Minibinder variants against a cytochrome c domain-containing protein from Burkholderiales

Target sequence: MKSIGPDQRKRLRWRPAPTFITCALTVSCIVQAQESPLGATIATKGTAKGIPACISCHGAQGEGNAAAGFPRLAGAGAPYLEAQLDAFANGQRKSTVMQPFAKIMSSEGRMAVAEYFSRMPPPADARPENSSSAVPSDTGAWLATRGRWEQGLPACTQCHGPGGSGVGAAFPPLAGQPASYISAQLHAWQKGMRPPGPLALMPVIASKLSEADIKAVSNYYAAEPTTGNVKSVGETRR

Starting binder sequence: MKKNLKITNVEIVYEVEDKDGIPYTVIDFEADGEPMRAFFPLNWPDDLLPDDTPEEAVKRFLRFLAKQ

Structure prediction before any mutation:
């Protein structure tokens, strides 16, 4: 039909048996061979325009860098990641590190790397922060899982998912994020240095957190495992 | 955030557990037409949400969102 040339038909070795023989192999090849290489190229090699490989800061598995405060990107929703790159590029999200790179990246490039990282599985839980001397406080666990409804502050998990695993396109994972990154983002919302996000919730949330609250919840999520935070009830009934 | 958020199509869809065995009800809804998902702990032992049914938890959360 319209999309397949004669040369592509030759690669199939003269029409092997029909339809379902190709189902597993061709679907796998088509899906992975037809995915945009632009995102992978920018993420792993950078660009000639001076964008370094994204993984040199964000990790080869998108796990981030706790010592540097660079966030985990793996498994965050593609629309969320693209919106952050767009906000860096247009100056609505302030960062001396990310703004220059986002600004010189094309809008197609921003979408492509967002898709690339969104497809990564949650990173392996090998970071020492899960076993570090920084012990999460009961206050951090309480805010994350129960909130403070007397002040109109919902639990973080109600939007970000159980264990801060991340939810769909709008709510990034919190599990295994560097504590310094989480703290910096909450402060950035308090200072108007970051767009409000979906439903404009995060500035309101951040405005209700004390400095002690910010520290407690940031340490809690930095210590949360990046995998195994959610189980389907039907799968575990046995 | 808009104070008069229009919340529609509220659907309780399934349950999940976290790593500690705490069950959550998963609720899908729309906020001003944007699809949303929220999680409500079902086995909540604290005084901040005393004996909420899932329906009461949804109402409280929607009321909070509508104020934003």
């Amino acid at each position: 039909m319209k999309s397949i040339g004669p040369d592509q038909r030759k690669r199939l070795r003269w029409r092997p048996a029909p339809t379902f023989i190709t189902c597993a192999l061709t679907v796998s090849c088509i899906v992975q061979a037809q995915e945009s290489p632009l995102g992978a190229t920018i993420a792993t090699k950078g660009t000639a325009k001076g964008i370094p490989a994204c993984i040199s800061c964000h990790g080869a598995q998108g796990e981030g860098n706790a010592a540097a405060g660079f966030p985990r990107l793996a498994g965050a929703g593609a629309p969320y990641l693209e919106a952050q790159l767009d906000a860096f590029a247009n100056g609505q999200r302030k960062s001396t590190v990310m703004q220059p790179f986002a600004k010189i990246m094309s809008s197609e490039g921003r979408m492509a790397v967002a898709e690339y990282f969104s497809r990564m599985p949650p990173p392996a839980d090998a970071r020492p922060e899960n076993s570090s001397s920084a012990v999460p406080s009961d206050t951090g666990a309480w805010l994350a899982t129960r909130g403070r409804w007397e002040q109109g502050l919902p639990a973080c998990t109600q939007c970000h998912g159980p264990g801060g695993s991340g939810v769909g396109a709008a709510f990034p994972p919190l599990a295994g994020q560097p504590a310094s990154y989480i703290s910096a983002q909450l402060h950035a919302w308090q200072k108007g240095m970051r767009p409000p996000g979906p439903l404009a919730l995060m500035p309101v949330i951040a405005s209700k957190l004390s400095e002690a609250d910010i520290k407690a919840v940031s340490n809690y999520y930095a210590a949360e495992p990046t995998t195994g935070n959610v189980k389907s009830v039907g799968e575990t009934r046995r | 955030m808009k104070k008069n958020l229009k919340i529609t199509n509220v659907e309780i869809v399934y349950e999940v557990e976290d790593k500690d065995g705490i069950p959550y009800t998963v609720i899908d809804f729309e906020a001003d037409g944007e699809p949303m998902r929220a999680f409500f702990p079902l086995n909540w032992p604290d005084d901040l949400l005393p004996d909420d049914t899932p329906e009461e938890a949804v109402k409280r959360f929607l009321r909070f969102l509508a104020k934003q």

All structures and binding outcomes described here were predicted by computation, and none has been measured.

1. The binder bearing the edit glutamate 15 to arginine was predicted to engage the target about as tightly as its parent, the starting design. In the binder's first strand, Glu15 had rested against target Val233, whereas arginine only grazed target Ser232 and Val233. Reversing the charge seemed to matter little beside these uncharged residues, and the edit was not kept.

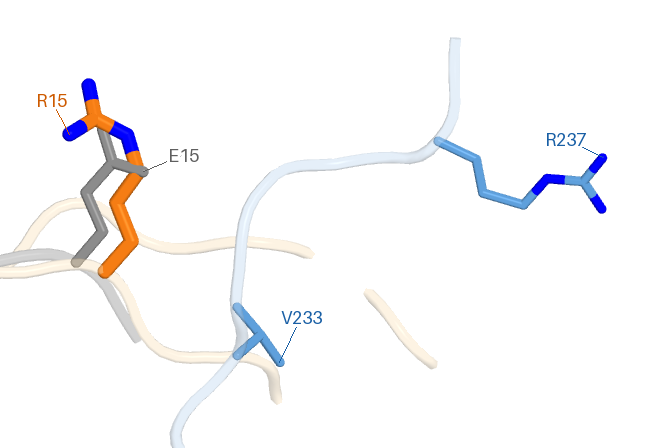
Glutamate 15 to arginine near target Val233 and Arg237, with the old side chain gray, the new one orange and target residues blue. Each close-up shows one of several predicted models, with close polar atoms joined by dashes; the discussion ignores those that don't recur across predictions.

2. After leucine 5 to aspartate and aspartate 46 to proline, the modelled interface was plausibly as stable as before. Loop position 5 lost its hydrophobic contact with target Leu199, while position 46 had no lasting partner in either form. The binder moved, so that its Met36 left Leu199 and its Leu65 and Gln68 reached it, perhaps offsetting the loss. Neither edit was retained.

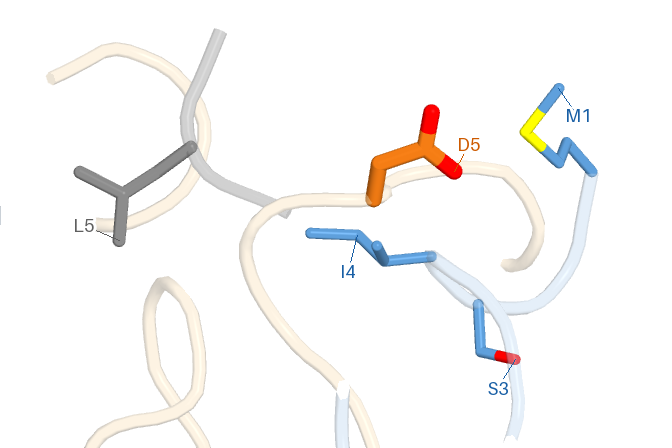
Leucine 5 to aspartate, with the parent overlaid on the new pose and target Met1, Ser3 and Ile4 drawn.

3. The next variant changed valine 16 to phenylalanine, and predicted binding was diminished. The larger side chain, in the first strand, kept valine's contact with target Val230 and also reached target Pro162. However, the binder shifted, and although its Phe39 gained a hydrogen bond to target Gln158, its Lys19 lost a salt bridge with target Glu224 and contact with target Pro225. Accommodating the ring probably cost more than it returned, so valine stayed.

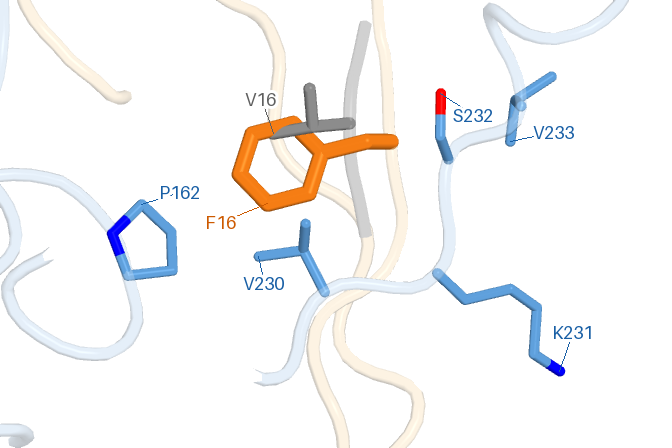
Valine 16 to phenylalanine among target Pro162 and Val230 to Val233, with the parent overlaid.

4. Once the edit arginine 60 to leucine was in the sequence, expected affinity was essentially unchanged. Arg60, in the binder's helix, had lain against target Trp149, and leucine did not keep that contact. In the adjusted pose, binder Glu34 met target Pro198. The arginine contact appeared dispensable or replaceable, and the parent stood.

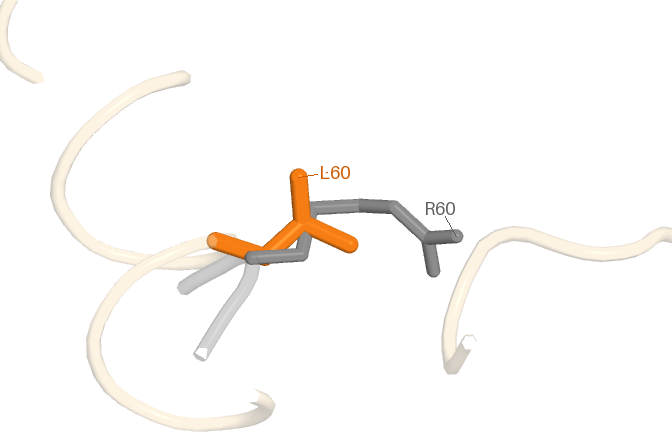
Arginine 60 to leucine, with the parent overlaid and no target residue near enough to draw.

5. In the variant with leucine 65 to isoleucine, computed target binding was enhanced. From the binder's helix, Leu65 had contacted target Leu201. With the binder repositioned, isoleucine kept that partner, added target Pro154 and formed a hydrogen bond from its backbone to target Lys208. Since the two side chains are equal in size, branching nearer the backbone probably suited the shape of this nonpolar patch. This variant became the parent.

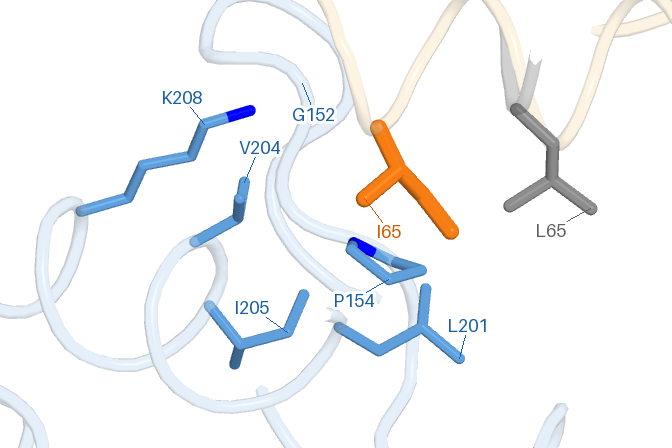
Leucine 65 to isoleucine near target Pro154, Leu201, Val204 and Lys208, with the parent overlaid.

6. Changing proline 45 to arginine was predicted to leave binding about the same. This loop proline had only brushed target Arg146 in the parent, and arginine found no consistent partner. The binder moved and its Trp44 settled against Arg146, with no evident net benefit. The edit was dropped.

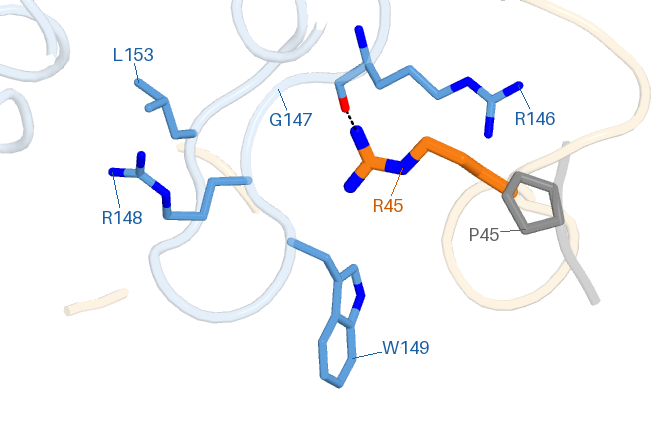
Proline 45 to arginine near target Arg146, Arg148 and Trp149, with the parent overlaid.

7. The binder bearing proline 45 to aspartate engaged the target, in the model, about as tightly as the parent did. The pose changed, and the faint contact with target Arg146 again disappeared. Tolerance of both charges suggested that position 45 contributed little in this parent, which remained in place.

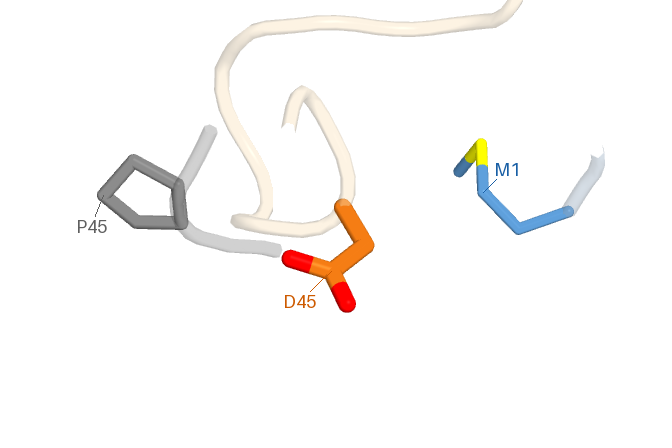
Proline 45 to aspartate, with the parent overlaid and target Met1 drawn.

8. The predicted interface after aspartate 18 to methionine was less stable. Asp18, in the first strand, had made only glancing contact with target Pro162, Asn229 and Lys231, and methionine lost even that as the binder shifted. Such light contacts did not readily explain the decline. Aspartate was kept.

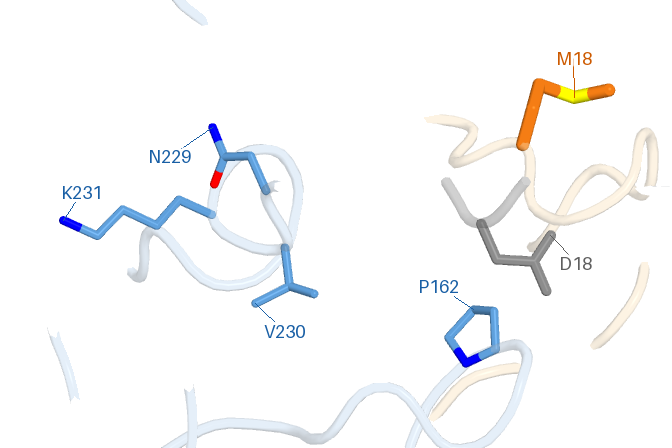
Aspartate 18 to methionine beside target Pro162, Asn229, Val230 and Lys231.

9. Here phenylalanine 64 to glycine was examined, and modelled binding was enhanced. The ring had projected from the binder's helix onto target Trp149 and Pro154, whereas glycine merely skimmed target Trp149, Gly152 and Lys208. In the new arrangement, binder Ile65 reached Trp149 and binder Ile12 met target Pro16. Glycine usually destabilizes a helix, but removing the ring may have let neighbouring residues seat better. The edit was carried forward.

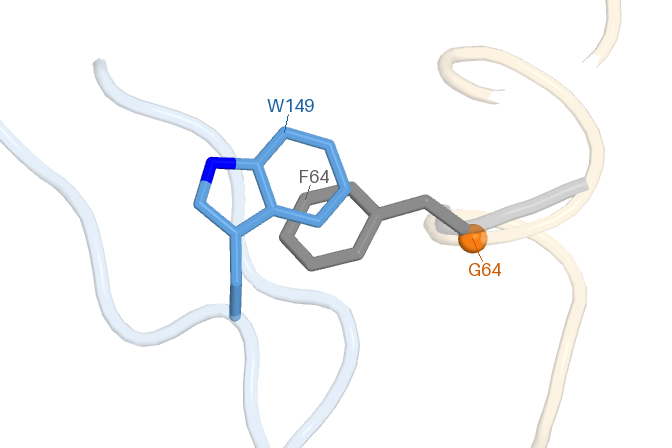
Phenylalanine 64 to glycine beside target Trp149, with the parent overlaid.

10. With aspartate 46 to glycine in the sequence, predicted affinity was about the same. The loop aspartate had no regular partner, and glycine came only into light contact with target Trp149. As the binder moved, its Ile12 left target Trp14 and Pro16, and its Tyr14 left target Thr236. These contacts near the ends of the target chain therefore seemed to be worth little. The parent was unchanged.

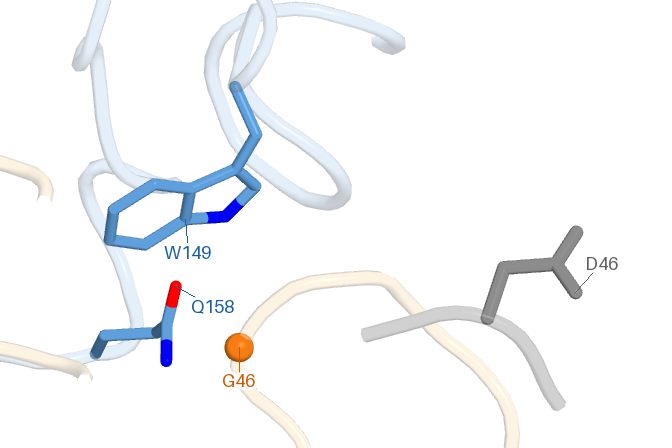
Aspartate 46 to glycine near target Trp149 and Gln158, with the parent overlaid.

11. In the variant with aspartate 52 to tyrosine, computed binding was preserved. The backbone of this loop residue had formed a hydrogen bond to target Trp14, but tyrosine lost it and found no steady place on the target for its ring. Binder Tyr14 also parted from target Thr236. Again the target's ends appeared unimportant, and the edit was not adopted.

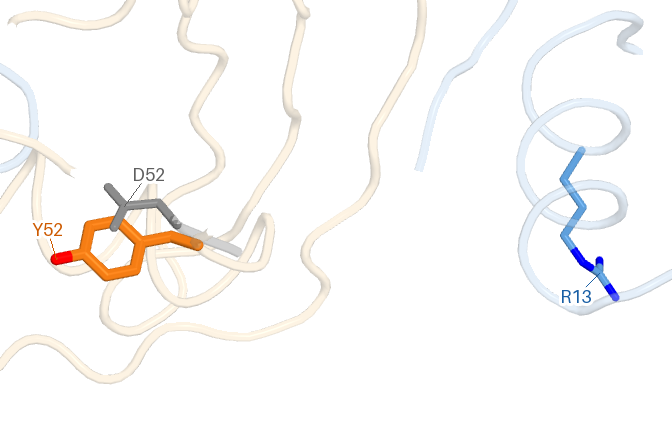
Aspartate 52 to tyrosine near target Arg13.

12. Changing isoleucine 65 to histidine was predicted to compromise binding severely. Isoleucine had bridged target Trp149, Pro154 and Leu201, with its backbone bonded to target Lys208, and histidine retained only Leu201. The binder was displaced, separating its Met1, Leu5 and Ile12 from target Leu201, Leu199 and Pro16, respectively. A flat, polar ring was probably a poor match for a patch that had accepted leucine and favored isoleucine. Ile65 stayed.

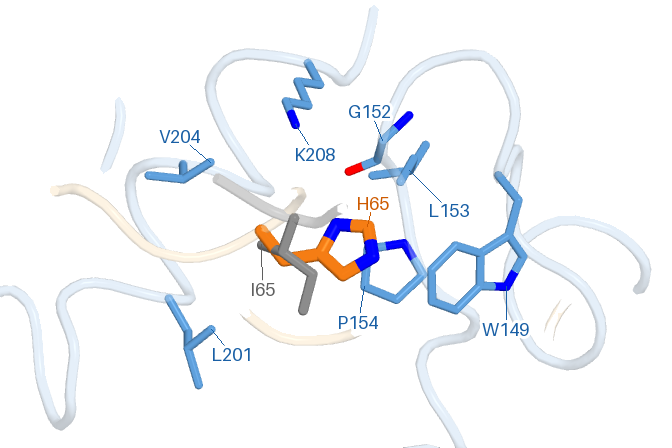
Isoleucine 65 to histidine among target Trp149, Pro154, Leu201 and Lys208.

13. The binder bearing glutamate 17 to asparagine was expected to hold the target about as tightly as the parent. Glu17, in the first strand, had made main-chain hydrogen bonds with the backbone of target Lys231 and Ser232. Asparagine only grazed target Asn229 to Lys231, and binder Tyr14 lost target Thr236. The contacts did not show why losing those bonds cost so little. Glutamate was retained.

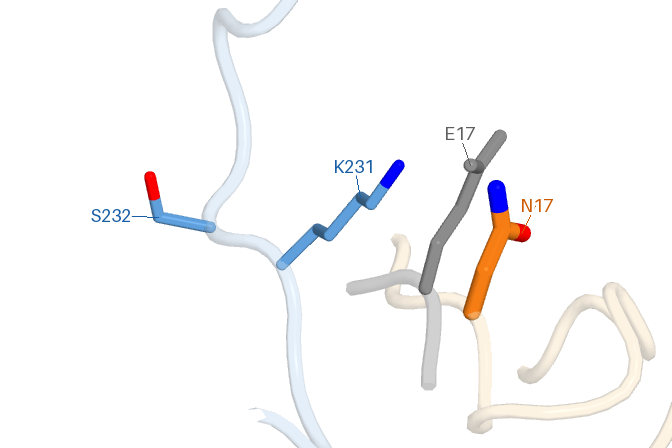
Glutamate 17 to asparagine beside target Lys231 and Ser232.

14. After proline 41 to leucine and aspartate 47 to glycine, the modelled interface was more stable. Within this binder loop, position 41 moved from target Gln158 to target Arg146, and position 47 traded a faint contact with target Trp149 for one with Gln158. Between them, binder Trp44 gained a hydrogen bond to the Arg146 backbone, binder Pro45 settled on Trp149, and the backbone of binder Asp46 bonded to Gln158. The new pose released binder Ile12 and Tyr14 from target Trp14, Pro16 and Thr236. Removing a proline and adding a glycine may have freed the loop to fit the target, though neither edit could be credited alone. Both were kept.

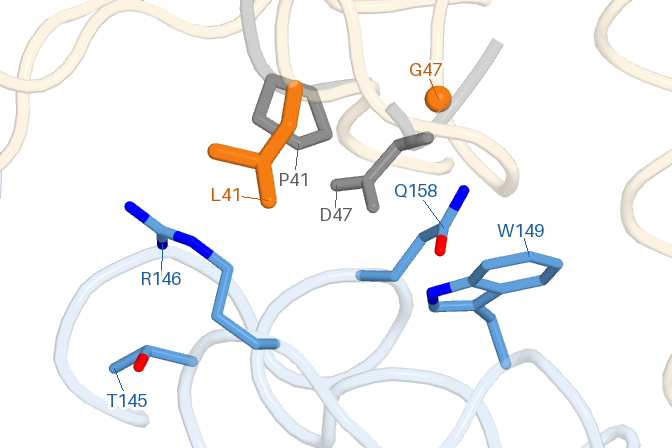
Proline 41 to leucine and aspartate 47 to glycine near target Thr145, Arg146, Trp149 and Gln158.

15. Phenylalanine 39 to histidine was examined together with proline 45 to methionine, and predicted binding was greatly diminished. In the third strand, histidine kept contact with target Gln158 and Pro162 and supplemented the backbone pairing with Gln158 with further hydrogen bonding, but lost target Gly161 and Val167. Methionine lay against target Trp149 as proline had, while binder Trp44 lost that contact. Weaker nonpolar packing at 39, a looser loop at 45, or both could have been responsible. The earlier neutral edits at 45 could not settle this, because they preceded the loop's rearrangement. Neither edit was kept.

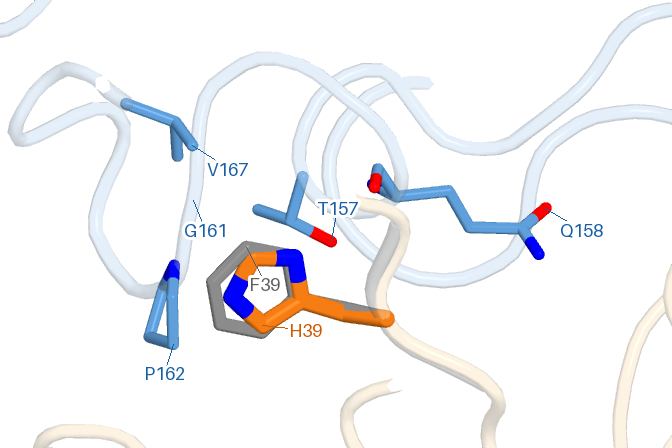
Phenylalanine 39 to histidine near target Gln158, Gly161, Pro162 and Val167, with the parent overlaid.

The best design was variant 14, which carried Leu41, Gly47, Gly64 and Ile65. It ranked far above the start, and its interface was predicted with confidence.

Final binder sequence: MKKNLKITNVEIVYEVEDKDGIPYTVIDFEADGEPMRAFFLLNWPDGLLPDDTPEEAVKRFLRGIAKQ

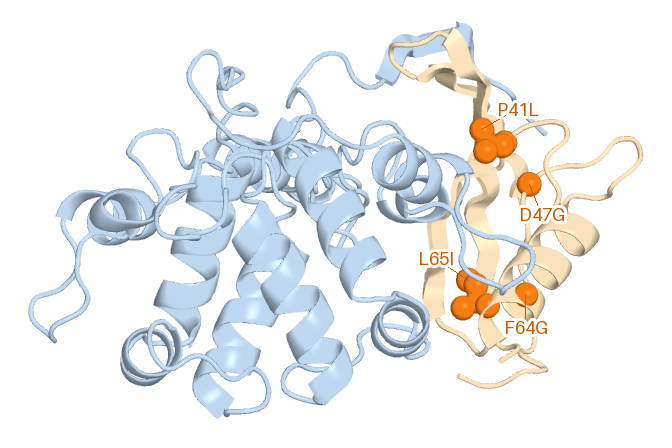
The whole final complex, with the target pale blue, the binder pale orange and side chains that differ from the start as orange spheres.

Overall, the predictions favored a branched aliphatic residue at binder position 65, with isoleucine lying against target Pro154, Leu201 and Val204, and glycine over phenylalanine beside it at 64. They also favored Leu41 and Gly47 together, in a loop that presented Trp44 and Pro45 to the target surface around Arg146 and Trp149. In the best model, aromatic binder Phe39 paired its backbone with target Gln158 and covered target Gly161, Pro162 and Val167. Nonpolar binder Met36 met target Phe171, Leu199 and Leu201, compact binder Val16 met target Val230, and positively charged binder Lys19 paired with target Glu224, although Met36 and Lys19 were never varied. Contacts with the extreme ends of the target appeared to add little. The predictions argued against phenylalanine at binder position 16 and methionine at 18, and most strongly against histidine at 65 or the combination of histidine at 39 with methionine at 45.